Substitutions in a minibinder against DNA polymerase III subunit chi

The target is DNA polymerase III subunit chi from Acinetobacter: MHKISFYLIEKKPQRQVDLACRLCQQIYKKHRIWLYFADQQACEEFDLQLWQFDQSSFIGHGIDQQDAQICLSLTPPNPTFEVCINLSGQPMNITELPHSALHLIEIVGNNEQDKQLAREAFKFYRKLGIEPNVHKI

The starting binder, the first parent, is: MDALLRELRDIFRWAVENDDAEGLRQKLAEYADRNPLTEEEEEFMAAKMEVFLREFYAKEAAQQ

Predicted complex (target, then binder):
Amino acid sequence: MHKISFYLIEKKPQRQVDLACRLCQQIYKKHRIWLYFADQQACEEFDLQLWQFDQSSFIGHGIDQQDAQICLSLTPPNPTFEVCINLSGQPMNITELPHSALHLIEIVGNNEQDKQLAREAFKFYRKLGIEPNVHKI
Amino acid sequence: MDALLRELRDIFRWAVENDDAEGLRQKLAEYADRNPLTEEEEEFMAAKMEVFLREFYAKEAAQQ
Repeated sequence: MHKISFYLIEKKPQRQVDLACRLCQQIYKKHRIWLYFADQQACEEFDLQLWQFDQSSFIGHGIDQQDAQICLSLTPPNPTFEVCINLSGQPMNITELPHSALHLIEIVGNNEQDKQLAREAFKFYRKLGIEPNVHKI
Repeated sequence: MDALLRELRDIFRWAVENDDAEGLRQKLAEYADRNPLTEEEEEFMAAKMEVFLREFYAKEAAQQ
């Protein structure tokens, strides 16, 4: 069964990528994580940020490293990954993915464009009978 | 800034890929010779080295 989580950033000056690092740290021991990007530079910058953030752990990650615990990519998640954190700037449609069960995490920035896209995605999933989880951060 | 951190990350990734603790030490010494490090930067590098060495020796023990 698919699971959708929306993380709403309401406090300043928190960035989406900072939350993503913390989520990776919380999840990686139990599940493999796909980090989805639309921009190569953003992907490369996050790879460095995650490495720097991970001072005391052994989190294996890499760009297009599909055998790693955490894979960063510009391509949609491989079906063997249980969690996808969307950092592309556009909501994903989980029904277009090949997974039988995926936990999709959407991060909503504190700006009107992100909020509008999130509202539309939320309504879409509700119409499909999926109740998204909402976390206010 | 970012360039220094990228070089350091690449050195550690090389060391992990090659399982080479002596090579890591040599590359970090050469890095420190080229780049004057603040105390904070030295502590960060030392913390990353400690993580690498812990994993390296755990792997060595498991192979024996």

All structures and binding outcomes here are computed, not measured.

Do p.Arg6Tyr, p.Leu8Gln and p.Arg13Pro, all in the binder's first helix, increase binding, decrease it or leave it unchanged? Predicted binding decreases, and the parent stays. In the parent, Arg6 rests against target Leu48 and Leu8 against target Trp51, while Arg13 forms a salt bridge with target Asp47 and a hydrogen bond to target His61. The variant cannot be placed reliably. Proline is a plausible culprit, since it removes the charge and tends to break helices.

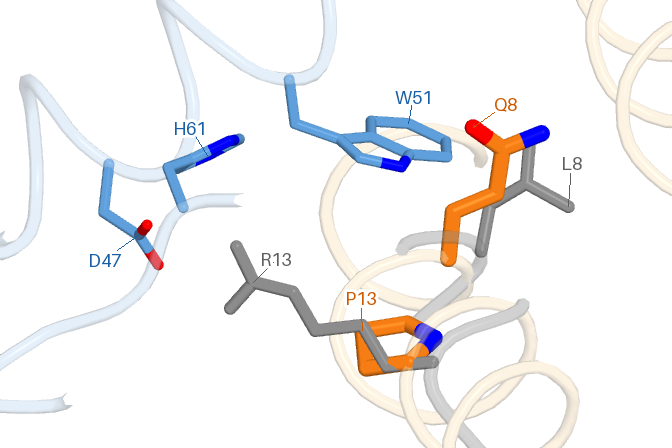
p.Arg13Pro and p.Leu8Gln laid onto the parent's pose, with old side chains gray, new ones orange, and target Asp47, Trp51 and His61 blue. Each close-up shows one of several predicted models, with close polar atoms joined by dashes; the text counts only contacts that most of the models share.

What happens to affinity when p.Leu8Ser and p.Glu17Arg enter the first helix? Predicted affinity rises, and this variant becomes the parent. Ser8 keeps leucine's contact with target Trp51 and adds a hydrogen bond to it, and the backbone of binder Leu5 gains one too. Arg17 grazes target Gln65, where glutamate had no lasting partner. A small hydroxyl side chain may help the tryptophan settle against the helix, though neither substitution is tested alone.

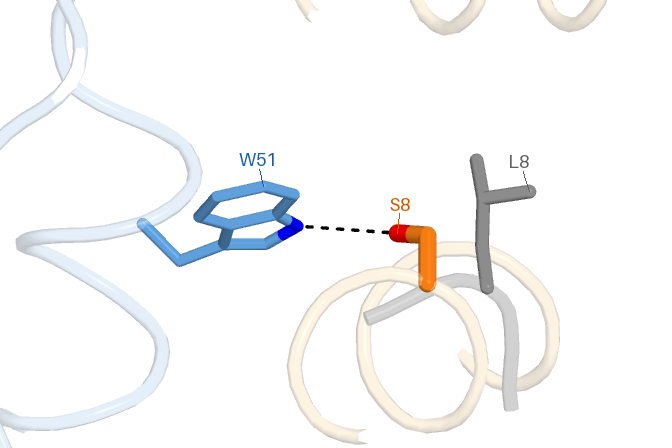
p.Leu8Ser beside target Trp51.

Do p.Arg9Val, p.Phe44Ala and p.Glu55Ile affect binding? They seem to: modelled binding weakens greatly, so the parent is kept. Its Arg9 pairs with target Asp47 and lies along target Leu48 and Trp51. From its third helix, Phe44 covers target Trp51 and Gln55, and Glu55 brushes target Phe58. The variant has no dependable pose, but losing a salt bridge and much of the cover around the tryptophan is probably costly.

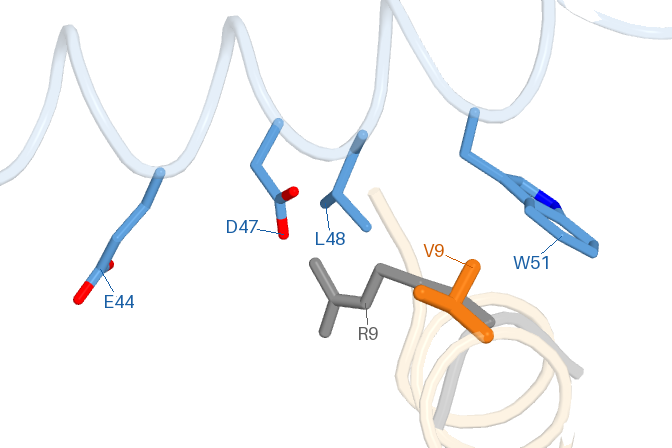
p.Arg9Val with target Glu44, Asp47, Leu48 and Trp51.

How does complex formation fare with p.Glu39Pro, p.Glu41Met and p.Gln63Arg in the third helix? It is predicted to be favoured, and all three are carried forward. None of these positions holds a steady contact with the target before or after, and binder Leu5 loses its packing against target Gln52. The contacts do not explain this gain.

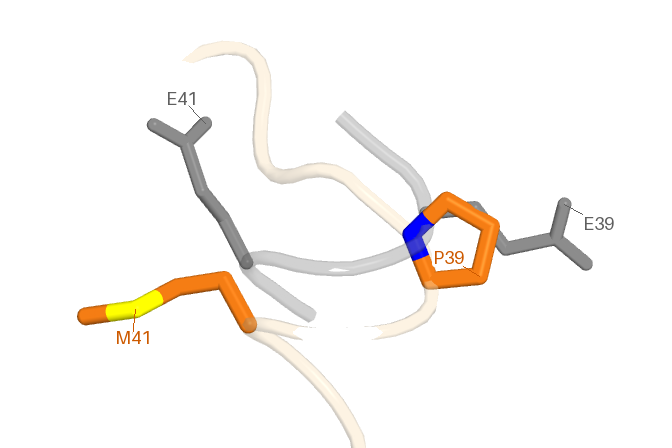
p.Glu39Pro and p.Glu41Met, with no target residue near enough to draw.

How, do p.Val16Asp, p.Val51Ala and p.Lys59Arg change binding? They boost predicted binding greatly, giving a new parent. In the first helix, position 16 trades target Ile59 for Phe58. In the third, position 51 trades target Ser56 for Ser57 and Phe58, while position 59 remains without a partner. Binder Phe52 now also meets target Phe58, Arg54 hydrogen-bonds to the backbone of target Ser56, and Glu55 to target Tyr28, although Arg17 loses a hydrogen bond to target Gln65. The smaller alanine may let the third helix sit closer to the target's loop, but the gain belongs to the set.

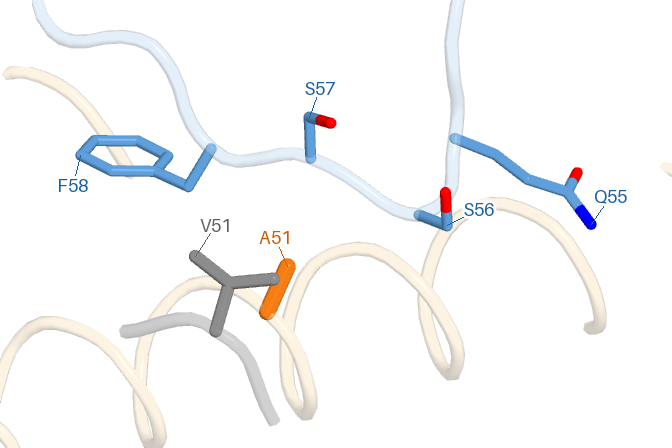
p.Val51Ala beside target Gln55, Ser56, Ser57 and Phe58.

What is the net effect on binding of giving the parent p.Glu43Thr? Essentially none is predicted, and Glu43 is retained. Either side chain at this third-helix position only skims target Gln55, which suggests that the charge matters little here.

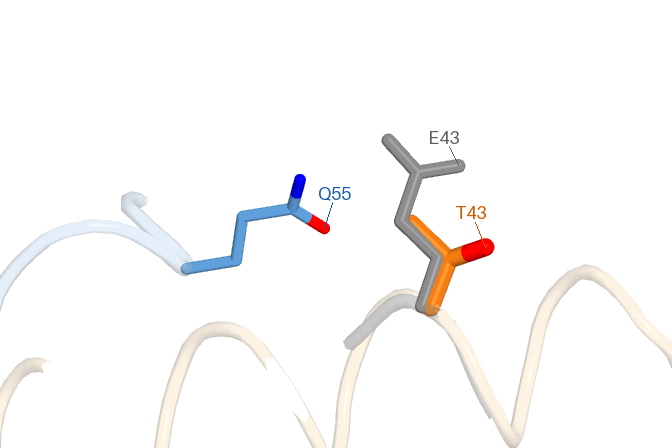
p.Glu43Thr near target Gln55.

Is binding increased, decreased or unchanged by p.Asp2Glu, p.Arg17Lys and p.Ala47Val? It is predicted to decrease, and the parent stands. Binder position 2 touches target Leu48 with either acid. Lys17 loses arginine's contact with target Gln65, while Val47, in the third helix, reaches target Ser56 as well as the Gln55 that alanine touched. Lysine may be a poor substitute for arginine's broad tip, or branched valine may crowd the loop.

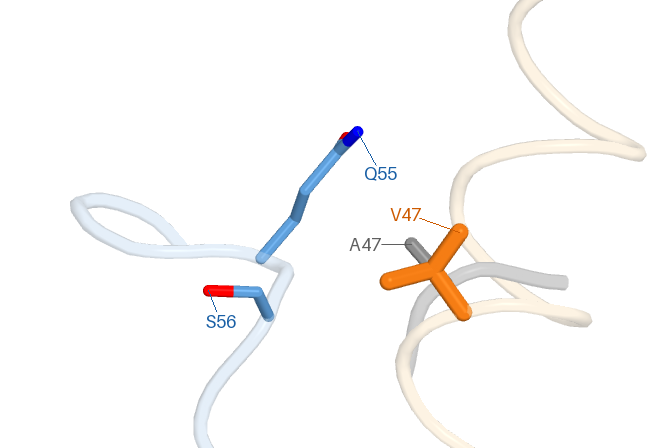
p.Ala47Val beside target Gln55 and Ser56.

What happens to affinity with p.Asp16Ser, p.Phe44Leu and p.Phe52Arg? Computed affinity falls sharply, and none is kept. In the parent, Asp16 and Phe52 both touch target Phe58, and Phe44 lies against target Trp51, Gln52 and Gln55. The variant's placement is uncertain, so its contacts are unknown. Removing two aromatic rings from beside the target's own, and replacing one with a charge, is a likely cause.

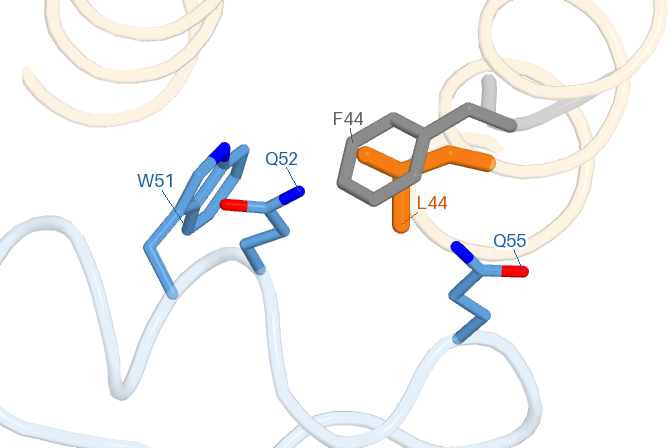
p.Phe44Leu with target Trp51, Gln52 and Gln55.

Do p.Asp16Lys and p.Ala51Thr alter how the binder holds the target? Apparently so: predicted binding is far weaker, and the parent remains. Lys16 still touches target Phe58, and Thr51 keeps alanine's contacts with target Ser57 and Phe58, even adding a hydrogen bond to the backbone of target Ser56. However, binder Leu5 loses its backbone hydrogen bond to target Trp51, Arg17 leaves target Gln65, and Phe52 leaves target Phe58. The larger side chains may shift the whole binder, at a cost that a new local bond cannot repay.

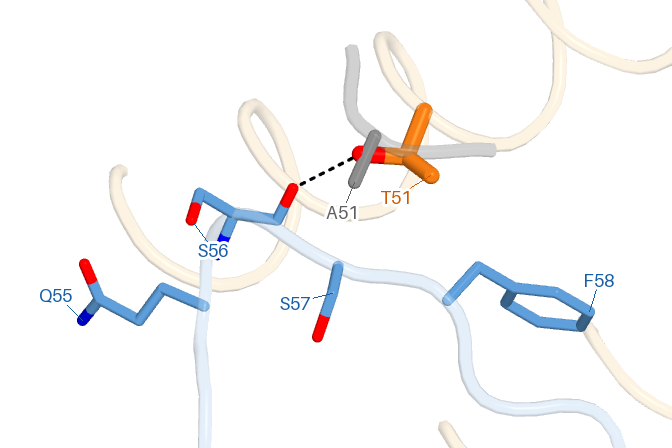
p.Ala51Thr beside target Gln55, Ser56, Ser57 and Phe58.

What should p.Leu5Ile, p.Ala51Leu and p.Glu55Met do to complex formation? It is predicted to be strongly disfavoured, so the parent is unchanged. Ile5 keeps the backbone bond to target Trp51 and adds packing against target Leu48 and Gln52. Leu51 keeps target Ser57 but exchanges Phe58 for Ser56 and Ile59. Binder Phe12 and Asp16 also lose target Phe58, the aspartate moving to target Ile59, and Arg17 loses target Gln65. Met55 forfeits glutamate's hydrogen bond to target Tyr28 and salt bridge with target Lys29. Both bulk at position 51 and the missing carboxylate could contribute.

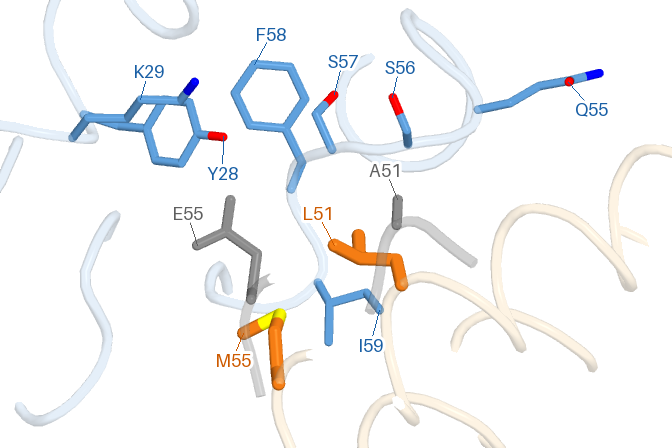
p.Ala51Leu and p.Glu55Met with target Tyr28, Lys29 and Gln55 through Ile59.

How does p.Phe12Met, in the first helix, change binding? It erodes predicted binding severely, and Phe12 stays. Methionine touches the same target residues, Trp51 and Phe58, and binder Arg17 even gains a hydrogen bond to target Gln65, so the contacts alone do not explain the loss. Since this substitution comes alone, the effect is its own. A flat, rigid ring presumably fits against these aromatic side chains much better than a flexible thioether.

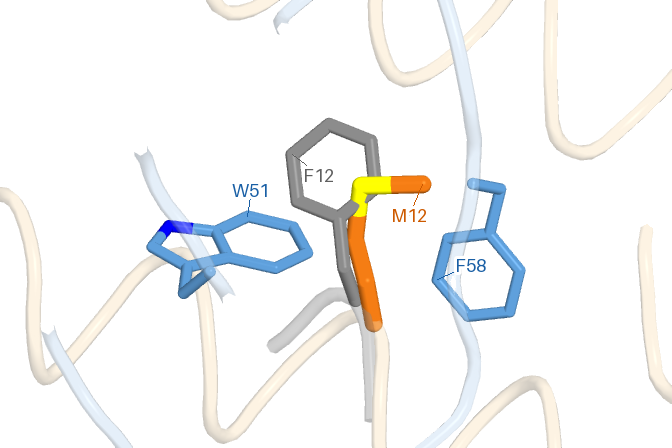
p.Phe12Met with target Trp51 and Phe58.

What is the net effect of p.Arg17Asp, p.Phe44His and p.Phe52Tyr? A large net loss in binding is predicted, and the variant is set aside. The parent's Arg17 meets target Gln65, its Phe44 target Trp51, Gln52 and Gln55, and its Phe52 target Phe58. No trustworthy pose emerges for the variant. Both new rings are aromatic but more polar, so aromaticity alone may not suffice, although the charge reversal at position 17 could also be responsible.

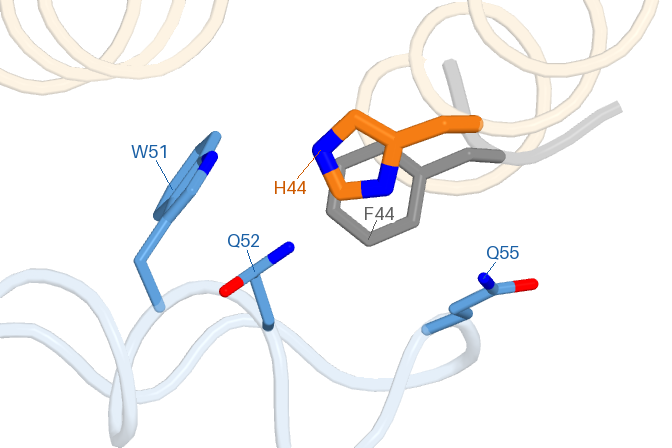
p.Phe44His with target Trp51, Gln52 and Gln55.

Would you class binding with p.Asp16Glu, p.Ala47Leu and p.Lys48Glu as increased, decreased or unchanged? It is predicted to be greatly decreased, leaving the parent in place. From the third helix, Lys48 hydrogen-bonds to the backbone of target Trp51, Asp54 and Ser57 and lies against target Trp51 and Gln55. Glutamate cannot donate such bonds to carbonyl oxygens, which may explain the loss. The other substitutions enlarge side chains that touch target Phe58 and Gln55, however, and the variant has no reliable pose to examine.

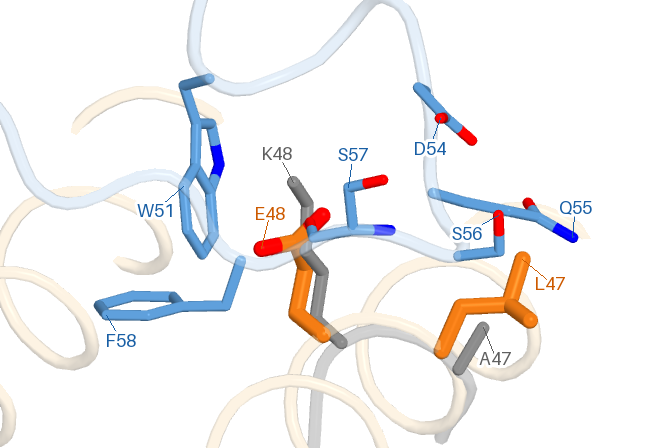
p.Lys48Glu and p.Ala47Leu laid onto the parent's pose, with target Trp51 and Asp54 through Phe58.

Where does affinity go when p.Phe12Gln, p.Arg17Gly and p.Phe52Ile are introduced? Expected affinity falls steeply, and the parent is retained. The variant cannot be positioned with confidence. It lacks both binder rings that met target Phe58, one of which also met Trp51, and the side chain that reached target Gln65. Given the methionine result, losing Phe12 may be enough, and glycine could also loosen the first helix.

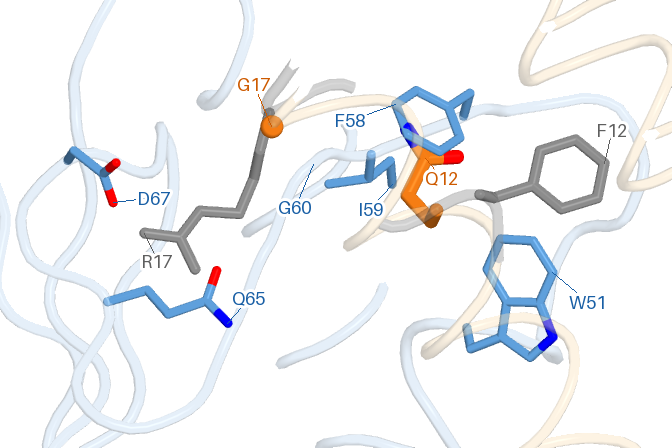
p.Phe12Gln and p.Arg17Gly laid onto the parent's pose, with target residues including Trp51, Phe58, Gln65 and Asp67.

Do p.Arg9Tyr, p.Arg13His and p.Arg17Asn, along one face of the first helix, affect binding? They seem to: modelled binding weakens greatly, and the arginines stay. Tyr9 keeps contact with target Trp51 and hydrogen-bonds to target Asp47 and the His61 backbone, but the salt bridges from Arg9 and Arg13 to target Asp47 are gone. His13 only grazes target His61 and Gln65, losing arginine's hydrogen bonds to the histidine. Asn17 lets go of target Gln65, and binder Leu5 loses its bond to target Trp51. Neutral hydrogen bonds appear to be a poor replacement for charge pairing here.

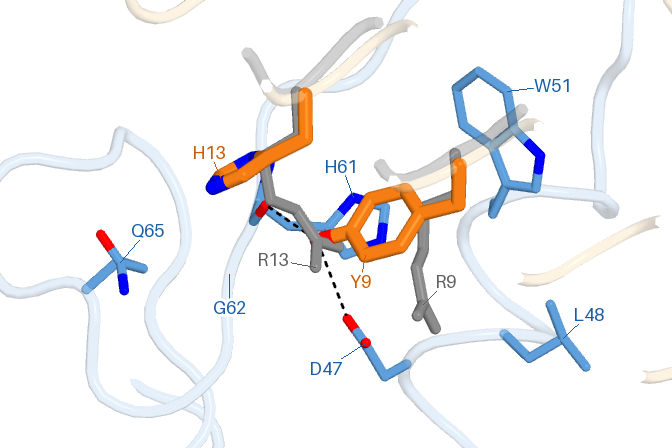
p.Arg9Tyr and p.Arg13His with target residues including Asp47, Trp51, His61 and Gln65.

What outcome would you predict for complex formation with p.Leu4Phe? It is predicted to be favoured, and the variant becomes the parent. Neither leucine nor phenylalanine at this early first-helix position makes a lasting target contact, so the contacts offer no explanation. An effect on the binder's own packing is possible.

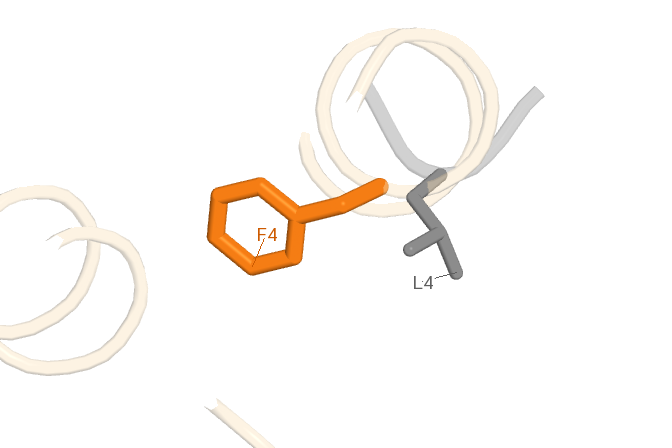
p.Leu4Phe, with no target residue near enough to draw.

This last variant is the best overall, with a confidently modelled interface and far better predicted binding than the start. It carries p.Leu4Phe, p.Leu8Ser, p.Val16Asp, p.Glu17Arg, p.Glu39Pro, p.Glu41Met, p.Val51Ala, p.Lys59Arg and p.Gln63Arg, and its sequence is: MDAFLRESRDIFRWADRNDDAEGLRQKLAEYADRNPLTPEMEEFMAAKMEAFLREFYAREAARQ

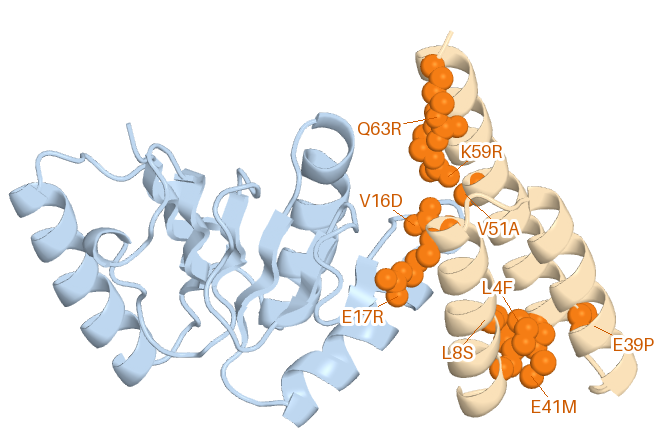
The final complex, with the target pale blue, the binder pale orange and side chains that differ from the start as orange spheres.

The predictions favour a binder that surrounds target Trp51 and Phe58 with phenylalanines at positions 12, 44 and 52, with the clearest evidence at 12. Around this core they favour a small hydrogen-bonding serine at 8 for target Trp51, aspartate at 16 beside target Phe58, and arginines at 9 and 13 for target Asp47. A further arginine at 17 meets target Gln65 and, in the final model, pairs with target Asp67. On the third helix they favour lysine at 48 and arginine at 54 to bond with the target's backbone, small alanines at 47 and 51 against its loop, and glutamate at 55 for target Tyr28.

The predictions disfavour replacing the interface phenylalanines, removing or reversing those positive charges, adding bulk against the loop and placing proline within the first helix. Most of these preferences are inferred from substitutions made together, and an added hydrogen bond does not by itself signal better predicted binding.